# A helical minibinder against a UPF0033 domain

The surface this binder covers on its target, a UPF0033 domain-containing protein from Gammaproteobacteria, is formed by two helical stretches and an adjoining loop. Leucines, a proline, a phenylalanine and an isoleucine make a nonpolar patch, bordered by charged side chains, most of them basic.

Target sequence: MNDPNQQLPRIAYEEITTHVVTTDVDASGLRCPLPLLRAKQTLRELASGELLRVRATDAGSVRDFYAFAEISGHALEGFCEQDGCYLYLLRKK

Starting binder, 89 residues: NDNIGVSRRERREMLRVVKRIARRMPRKLRRKQERAKRRLRRLLRKERITAEEASRSLGRLVFLLIMIEDEEANRLLVKMEKALMRLAQ

Predicted structure:
């Protein structure tokens, strides 16, 4: 991963799984870039300030979600990696 | 070529859209954009492609289209999701 300024907003598994969100997206079993594609399509349906939680199992999704947040302006507010699961909290800009 | 869920005509449309949005692409993604365009052009020249080759090339293109907010790109993404799901199976 060639991203020297990347700082993931890591939070505990308990915190991210119990967070109040507007919508959940389950992208488990999907290969990159499908987790990110599903997240984007869901974000298009959200209003500014609403929160999306994404579950993925492809490790490559980490760099995808980081890059997407950086470029799109949606905020990556939470991240957790546990037992082959990757969880993301994205806030619609 | 239709066996992969994306026709030759659709692949040409994808290339046209990628070229049109190129000026809006963030500088850090321009190398990835050029690589994806080259791969898509290679796919356009082939009479036959494997599902694996198509999946990799389509995935790279989808990633770039995700990064730009553009109505035409969004419409392509709907079509491409179905193709990518089939190829990933």
């Amino acid at each position: 991963m060639n991203d020297p300024n990347q700082q993931l907003p890591r939070i505990a598994y308990e915190e991210i799984t119990t967070h109040v969100v507007t919508t959940d997206v389950d992208a488990s079993g999907l290969r990159c870039p499908l987790p990110l594609l599903r997240a984007k399509q869901t974000l298009r349906e959200l209003a500014s300030g609403e929160l999306l939680r994404v579950r993925a199992t492809d490790a490559g999704s980490v760099r995808d979600f980081y890059a997407f947040a950086e470029i799109s302006g949606h905020a990556l507010e939470g991240f957790c990696e546990q037992d082959g699961c990757y969880l993301y909290l994205l806030r619609k800009k | 070529n239709d066996n992969i869920g994306v026709s030759r005509r659709e692949r040409r449309e994808m290339l046209r859209v990628v070229k049109r949005i190129a000026r809006r692409m963030p500088r850090k993604l321009r190398r990835k954009q050029e690589r994806a365009k080259r791969r898509l052009r290679r796919l356009l020249r082939k009479e036959r492609i494997t599902a694996e080759e198509a999946s990799r090339s389509l995935g790279r293109l989808v990633f770039l289209l995700i990064m730009i907010e553009d109505e035409e790109a969004n419409r392509l993404l709907v079509k491409m999701e179905k193709a990518l799901m089939r190829l990933a199976q």

All structures and effects described here come from a structural model, so they are plausible predictions that no experiment has checked.

The binder meets the target mainly through its third and fourth helices, with a smaller contact near the start of its second. Each variant is made from the best design so far, called the incumbent, and is compared with it.

## Helix 3 and the target loop around R31 and P33

The first replacement is V62I, in binder helix 3, where valine rests against target P33. The variant is a poorer predicted binder. Isoleucine reaches the same proline, so the contacts do not explain the loss; there may be little room for an extra methyl group.

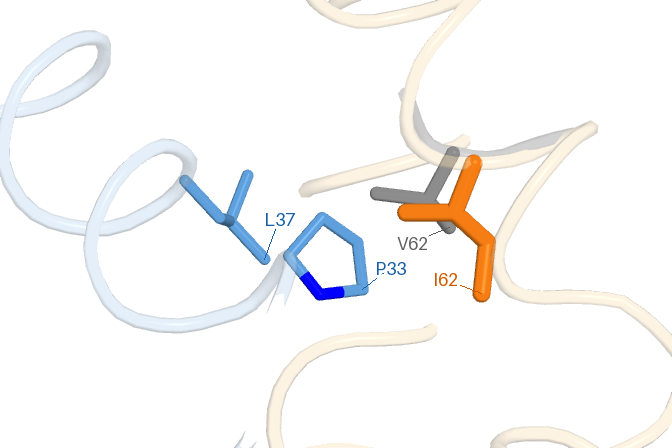
Binder replacement V62I, with the old side chain in gray, the new one in orange, and target P33 and L37 in blue. These views use one predicted model apiece and draw its polar contacts as dashes; only those that persist from model to model count as bonds in the text.

S55N, F63L and N74H come together. Binder S55 grazes target R31, F63 lies against target L36 and D64, and N74 hydrogen-bonds to target K40 while touching R44. The combination is predicted to be severely damaging. N55 finds no lasting partner, L63 trades L36 for P33, and H74 bonds to R44 instead of K40. Binder P26, K28 and L29 also lose their hold on target E70 and I71. Removing the aromatic ring may let the binder shift, though any of the replacements could contribute.

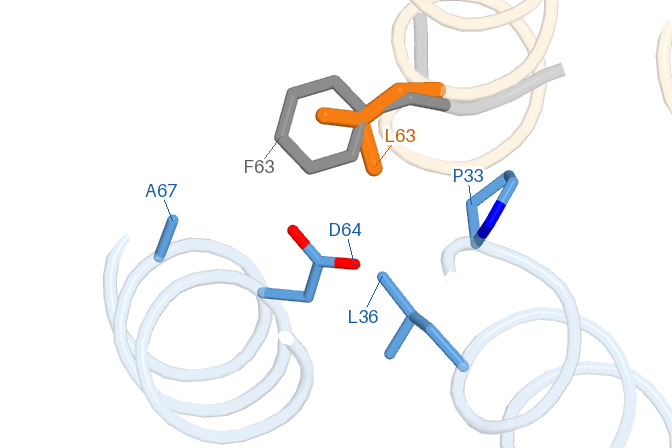
Binder replacement F63L, with target P33, L36, D64 and A67.

S55Y alone changes the serine that only brushes target R31. It is predicted to stabilize the complex, and the variant becomes the incumbent. Tyrosine lies against R31 and hydrogen-bonds to the target backbone at R31 and C32, probably because its ring carries a hydroxyl across a gap that serine cannot span. Binder E52 also gains a salt bridge to R31, although binder R56 now sits near that like charge.

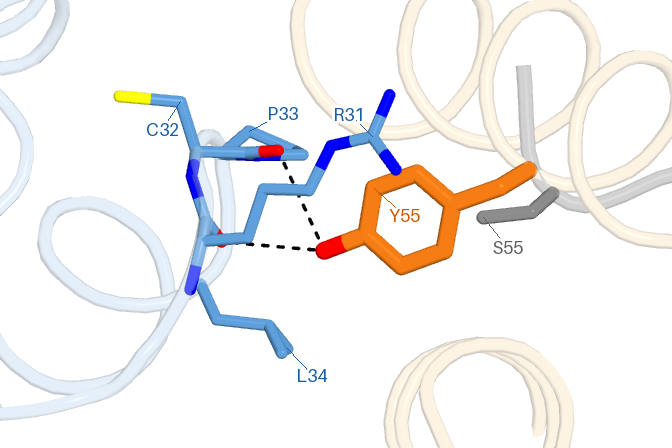
Binder replacement S55Y, with target R31, C32, P33 and L34.

The next variant combines L40A, Y55S and N74D. Binder L40 has no steady target partner, Y55 holds the target loop, and N74 meets target K40 and R44. It ranks worse. The loop contacts of Y55 vanish, as do the salt bridges from binder E52 to target R31 and binder E71 to target R44. New bridges from D74 to target K40 and binder E69 to target K93 evidently do not compensate. Losing the tyrosine is a likely contributor, given its effect alone.

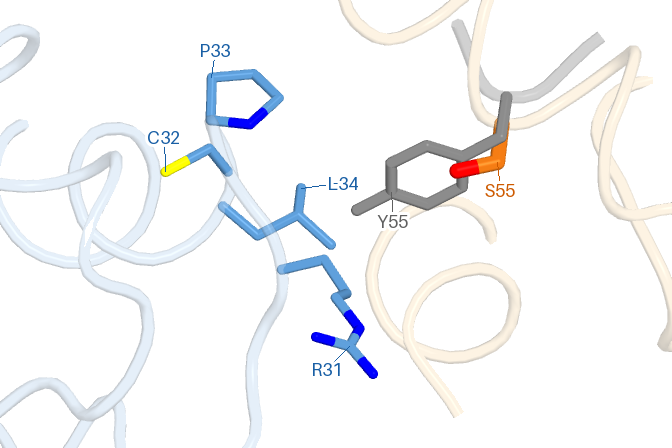
Binder replacement Y55S, with target R31, C32, P33 and L34.

E52S, F63W and E71T replace the glutamates paired with target R31 and R44, along with the phenylalanine against target L36 and D64. The set is predicted to be tolerated, and the incumbent stays. Both salt bridges go, R56 is no longer close to target R31, and W63 hydrogen-bonds to target D64 in place of the old packing. The bridges seem dispensable, unless the other changes offset their loss.

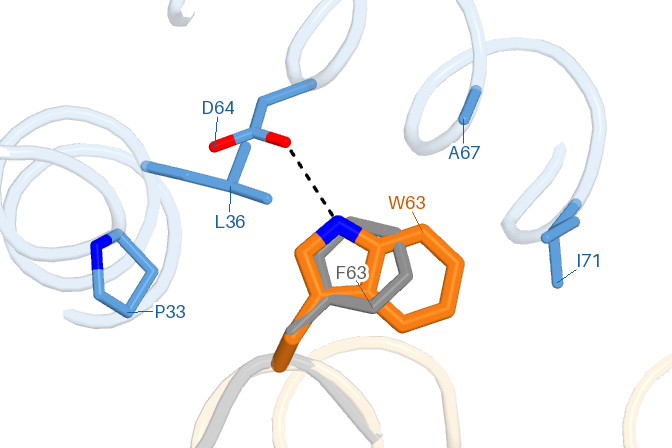
Binder replacement F63W, with target P33, L36, D64, A67 and I71.

## The nonpolar patch and its basic border

In the variant carrying E52Q, R56M and L77E, the first two positions face target R31, while L77 in helix 4 touches target L37. Predicted binding is essentially unchanged, and nothing is carried forward. Q52 hydrogen-bonds to R31, which M56 only skims. E77 still touches L37 and forms salt bridges with target K40 and R44, but binder N74 and E71 lose their respective bonds to those residues. The polar network appears to be rearranged with little net gain.

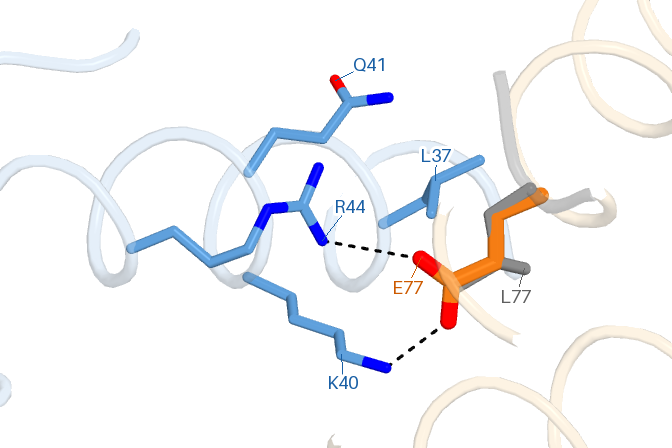
Binder replacement L77E, with target L37, K40, Q41 and R44.

E52Y, I66E and L84I follow. Binder E52 pairs with target R31, I66 nestles among target L36, L37, K40 and F68, and L84 covers target P33 and L34. These replacements are predicted to destabilize the complex greatly. The model finds no reliable placement for the binder, so no new contacts can be assigned. Burying a carboxylate in the largely nonpolar site of I66 is a plausible cause, but is not tested alone.

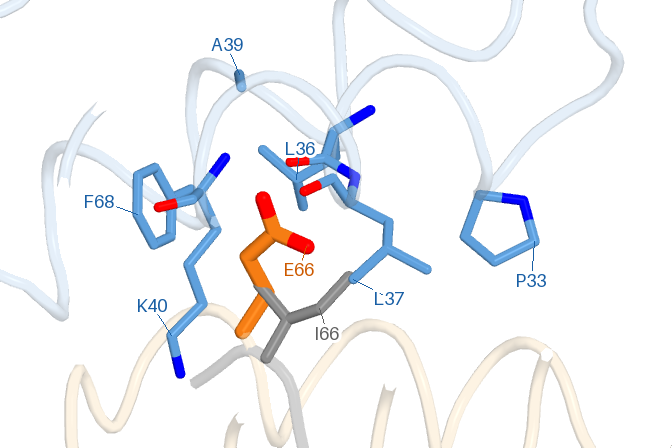
Binder replacement I66E, laid onto the incumbent's pose, with target P33, L36, L37, A39, K40 and F68.

P26W, Y55Q and M85D alter separate parts of the interface: the proline against target I71, the tyrosine on target R31 and C32, and the methionine over target L30 and L34. The result is a far poorer predicted binder, whose position on the target is uncertain. Glutamine may fail to reproduce the tyrosine's fit, and aspartate is ill suited to a pair of leucines, but the three effects cannot be separated.

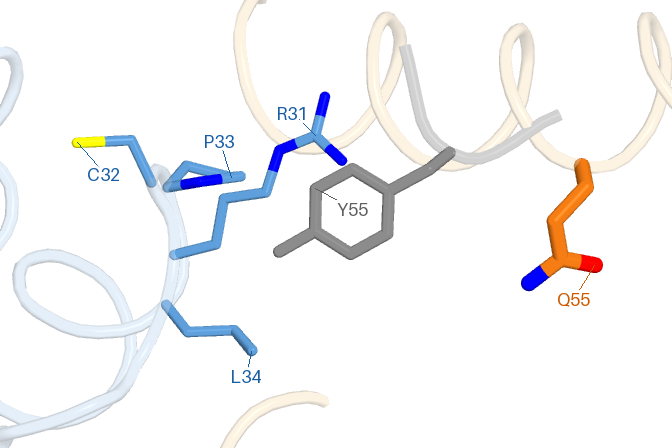
Binder replacement Y55Q, laid onto the incumbent's pose, with target R31, C32, P33 and L34.

Another variant joins R56A, L65V and L84G. Binder R56 lies near target R31, L65 makes glancing contact with target K40, and L84 rests on target P33 and L34. It ranks far worse, and no dependable bound arrangement emerges. Glycine removes a nonpolar side chain, and both glycine and valine favor helices less than leucine does, so the binder's fold may suffer along with its interface.

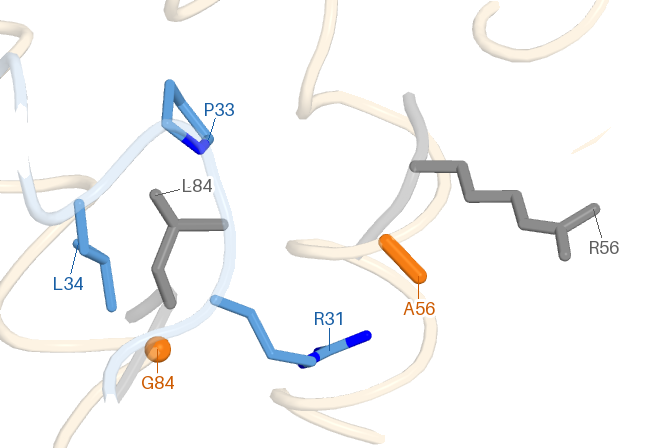
Binder replacements L84G and R56A, with target R31, P33 and L34.

## Helix 4 and the binder's loops

R48E reverses a charge in a binder loop that has no regular contact with the target. The replacement is predicted to be neutral and is not kept. Glutamate also finds no partner, presumably lying too far from the target's basic residues to benefit.

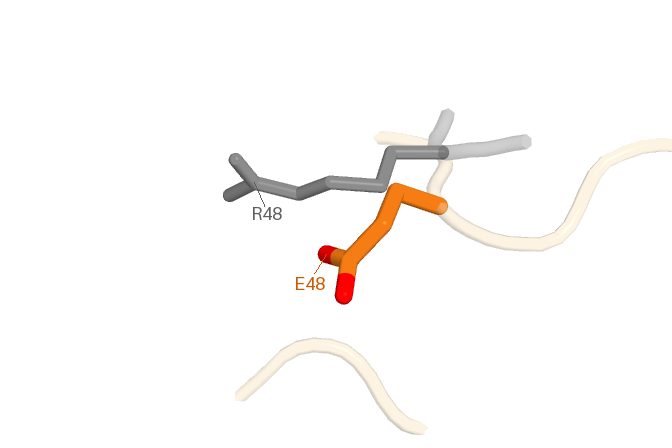
Binder replacement R48E, with no target residue close enough to draw.

V78M lengthens a helix 4 side chain that just reaches target Q41. The variant ranks level with the incumbent, which stays. Methionine makes no persistent contact, and binder K32 comes near the similarly charged target R63. Position 78 seems to contribute little to recognition.

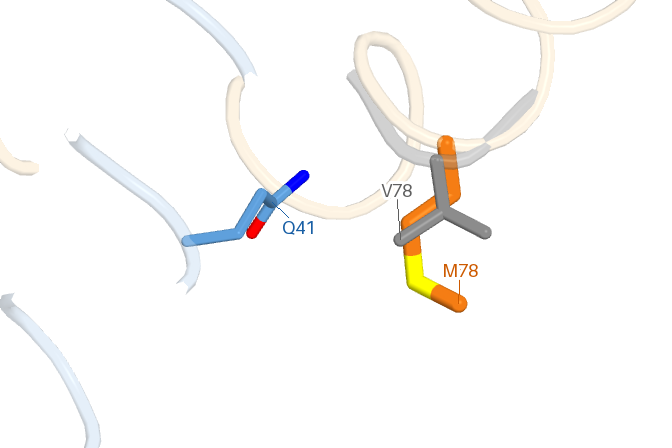
Binder replacement V78M, with target Q41.

M85W exchanges the methionine lying across target L30 and L34 for tryptophan. It is predicted to be tolerated, without displacing the incumbent. The ring retains only the L30 contact, where its broad surface may make up for leaving L34.

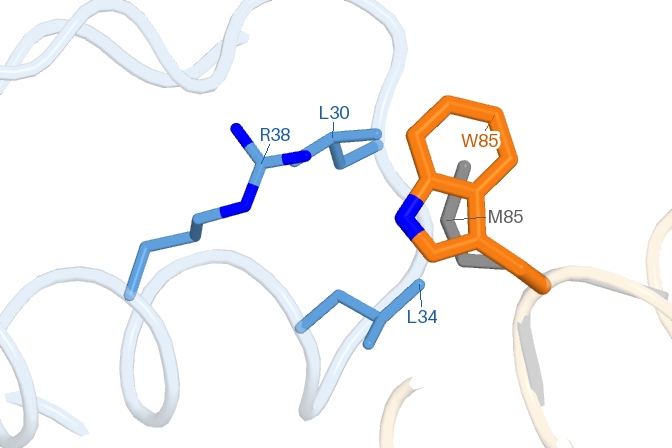
Binder replacement M85W, with target L30, L34 and R38.

E52D, I68V and E81M are tried together. Binder E52 pairs with target R31, the backbone of I68 hydrogen-bonds to target K40, and E81 lies along target L37 while pairing with R38. Predicted binding hardly moves, and the incumbent remains. D52 keeps its salt bridge, and V68 keeps the backbone bond, which needs no particular side chain. M81 gives up R38 but still touches L37, suggesting that a long nonpolar chain can stand in for glutamate here.

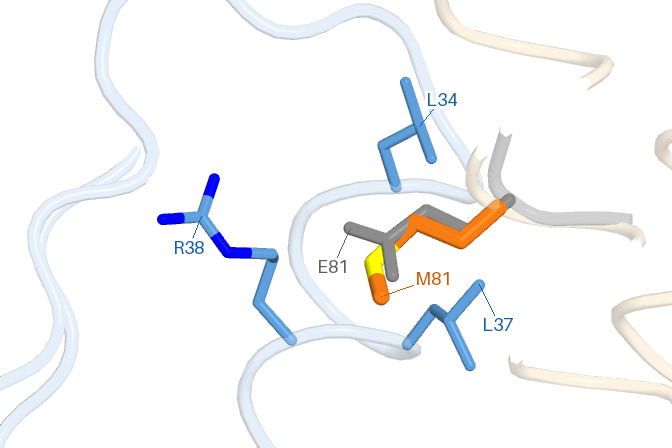
Binder replacement E81M, with target L34, L37 and R38.

L84Y puts an aromatic ring where leucine meets target P33 and L34. This replacement is predicted to be damaging. Tyrosine touches the same two residues, so the contacts offer no clear explanation. Its larger, flatter shape or its hydroxyl may suit the site less well.

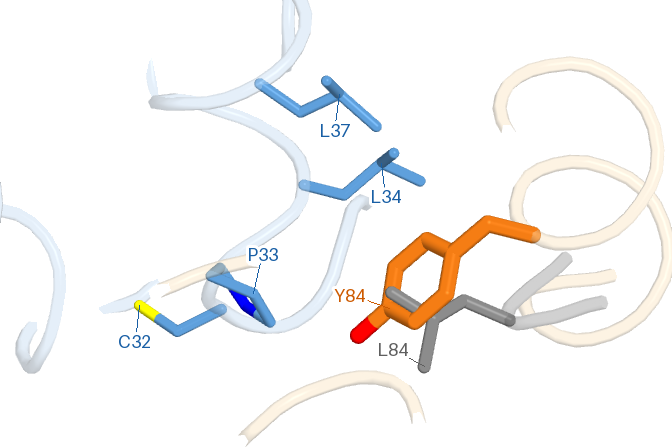
Binder replacement L84Y, with target C32, P33, L34 and L37.

R56E, S57V and I68L change the arginine near target R31, a helix 3 serine with no steady target partner, and the loop residue whose backbone bonds to target K40. The combination is predicted to be advantageous and becomes the incumbent. Neither E56 nor V57 holds the target, L68 preserves the backbone bond, and binder E81 gains a hydrogen bond to target Q41. Relief of repulsion from R31 may help, although the earlier variant containing R56M also removes that charge without a net gain. Effects within the binder are possible too, and no single replacement can take the credit.

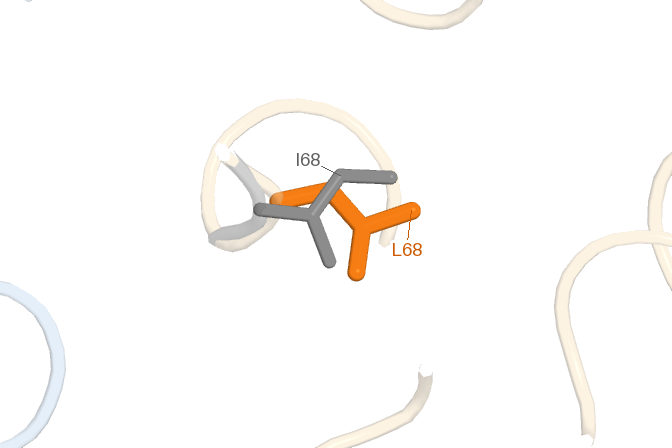
Binder replacement I68L, with no target residue close enough to draw.

I4M alters a loop residue near the binder's amino terminus that does not engage the target. The ranking is about the same, and the replacement is left behind. Methionine likewise stays out of the interface, which probably accounts for the indifference.

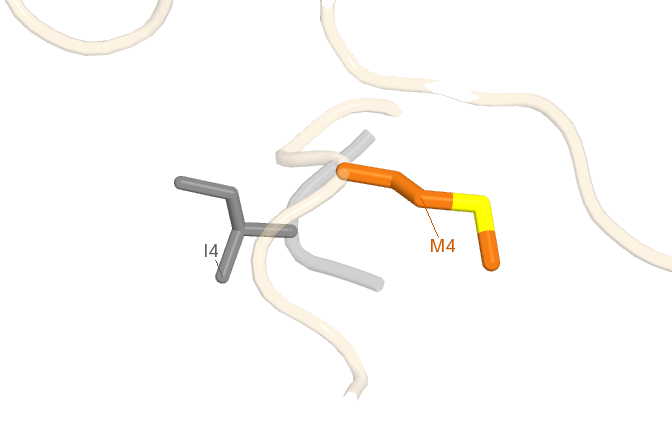
Binder replacement I4M, with no target residue close enough to draw.

## The polar rim from target R38 to R44

E81V replaces the glutamate that now lies along target L37, pairs with R38 and hydrogen-bonds to Q41. It is predicted to destabilize the complex strongly. Valine keeps only L37, and contacts are also lost from binder K28, N74 and M85 to target E70, R44 and L30, respectively. Because the variant containing E81M is tolerated, losing the charge is unlikely to be the whole cause. Short, branched valine may fill the space poorly or disturb helix 4.

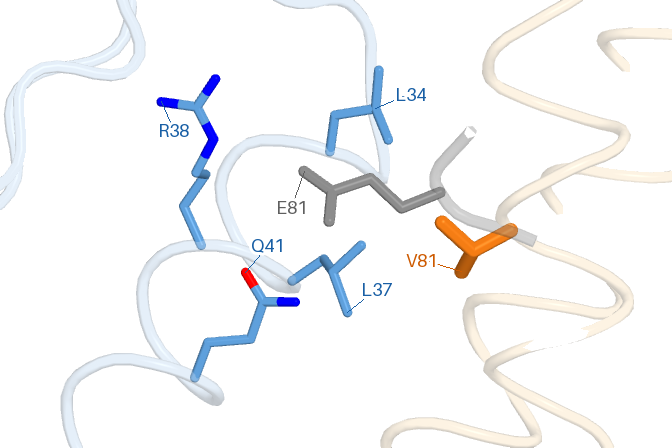
Binder replacement E81V, with target L34, L37, R38 and Q41.

V18T, K28R and N74D affect a helix 1 valine outside the interface, the lysine paired with target E70, and the asparagine against target R44. This variant is a poorer predicted binder. R28 touches target I71 instead of pairing with E70, and binder M67 loses target A67, while D74 forms salt bridges with target K40 and R44. Both variants containing N74D thus add ion pairs yet rank worse. Such exposed pairs may be worth little, though the accompanying replacements could be responsible.

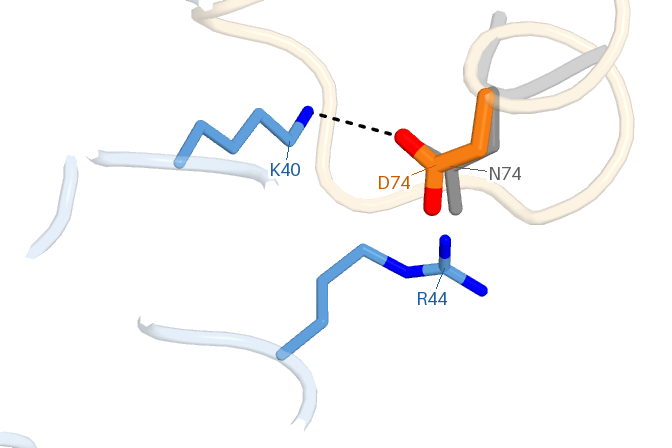
Binder replacement N74D, with target K40 and R44.

## The interface as a whole

The best design carries S55Y, R56E, S57V and I68L. It ranks far better than the starting binder, and its interface is predicted with confidence.

Final sequence: NDNIGVSRRERREMLRVVKRIARRMPRKLRRKQERAKRRLRRLLRKERITAEEAYEVLGRLVFLLIMLEDEEANRLLVKMEKALMRLAQ

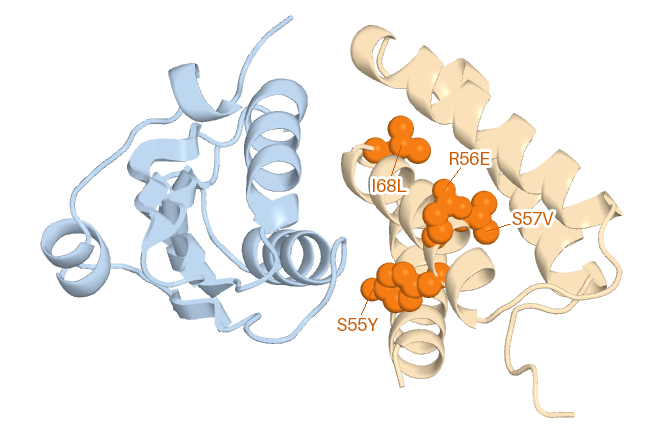
The final complex, with the target in pale blue, the binder in pale orange, and side chains that differ from the start as orange spheres.

The predictions favor a closely fitted nonpolar center. Binder I66 sits among target L36, L37 and F68, supported by M67 and L29 on target I71 and by L77 on target L37. Around target P33, valine is preferred to isoleucine at binder position 62, and leucine to tyrosine at 84. An aromatic residue appears suitable at 63, and a large nonpolar one at 85.

At the edges, the clearest modelled gain comes from tyrosine at binder position 55, which reaches the backbone of the target loop. Position 81 favors a long side chain such as glutamate or methionine, and the backbone at 66 and 68 holds target K40. An acidic residue at 52 complements target R31 but seems optional, and a positive charge at 56 may be better omitted.

The predictions argue against valine at 81 and, less certainly because the replacements come in groups, against acids at 66 or 85, glycine at 84 and leucine at 63. Extra salt bridges along the basic rim bring no reliable predicted gain.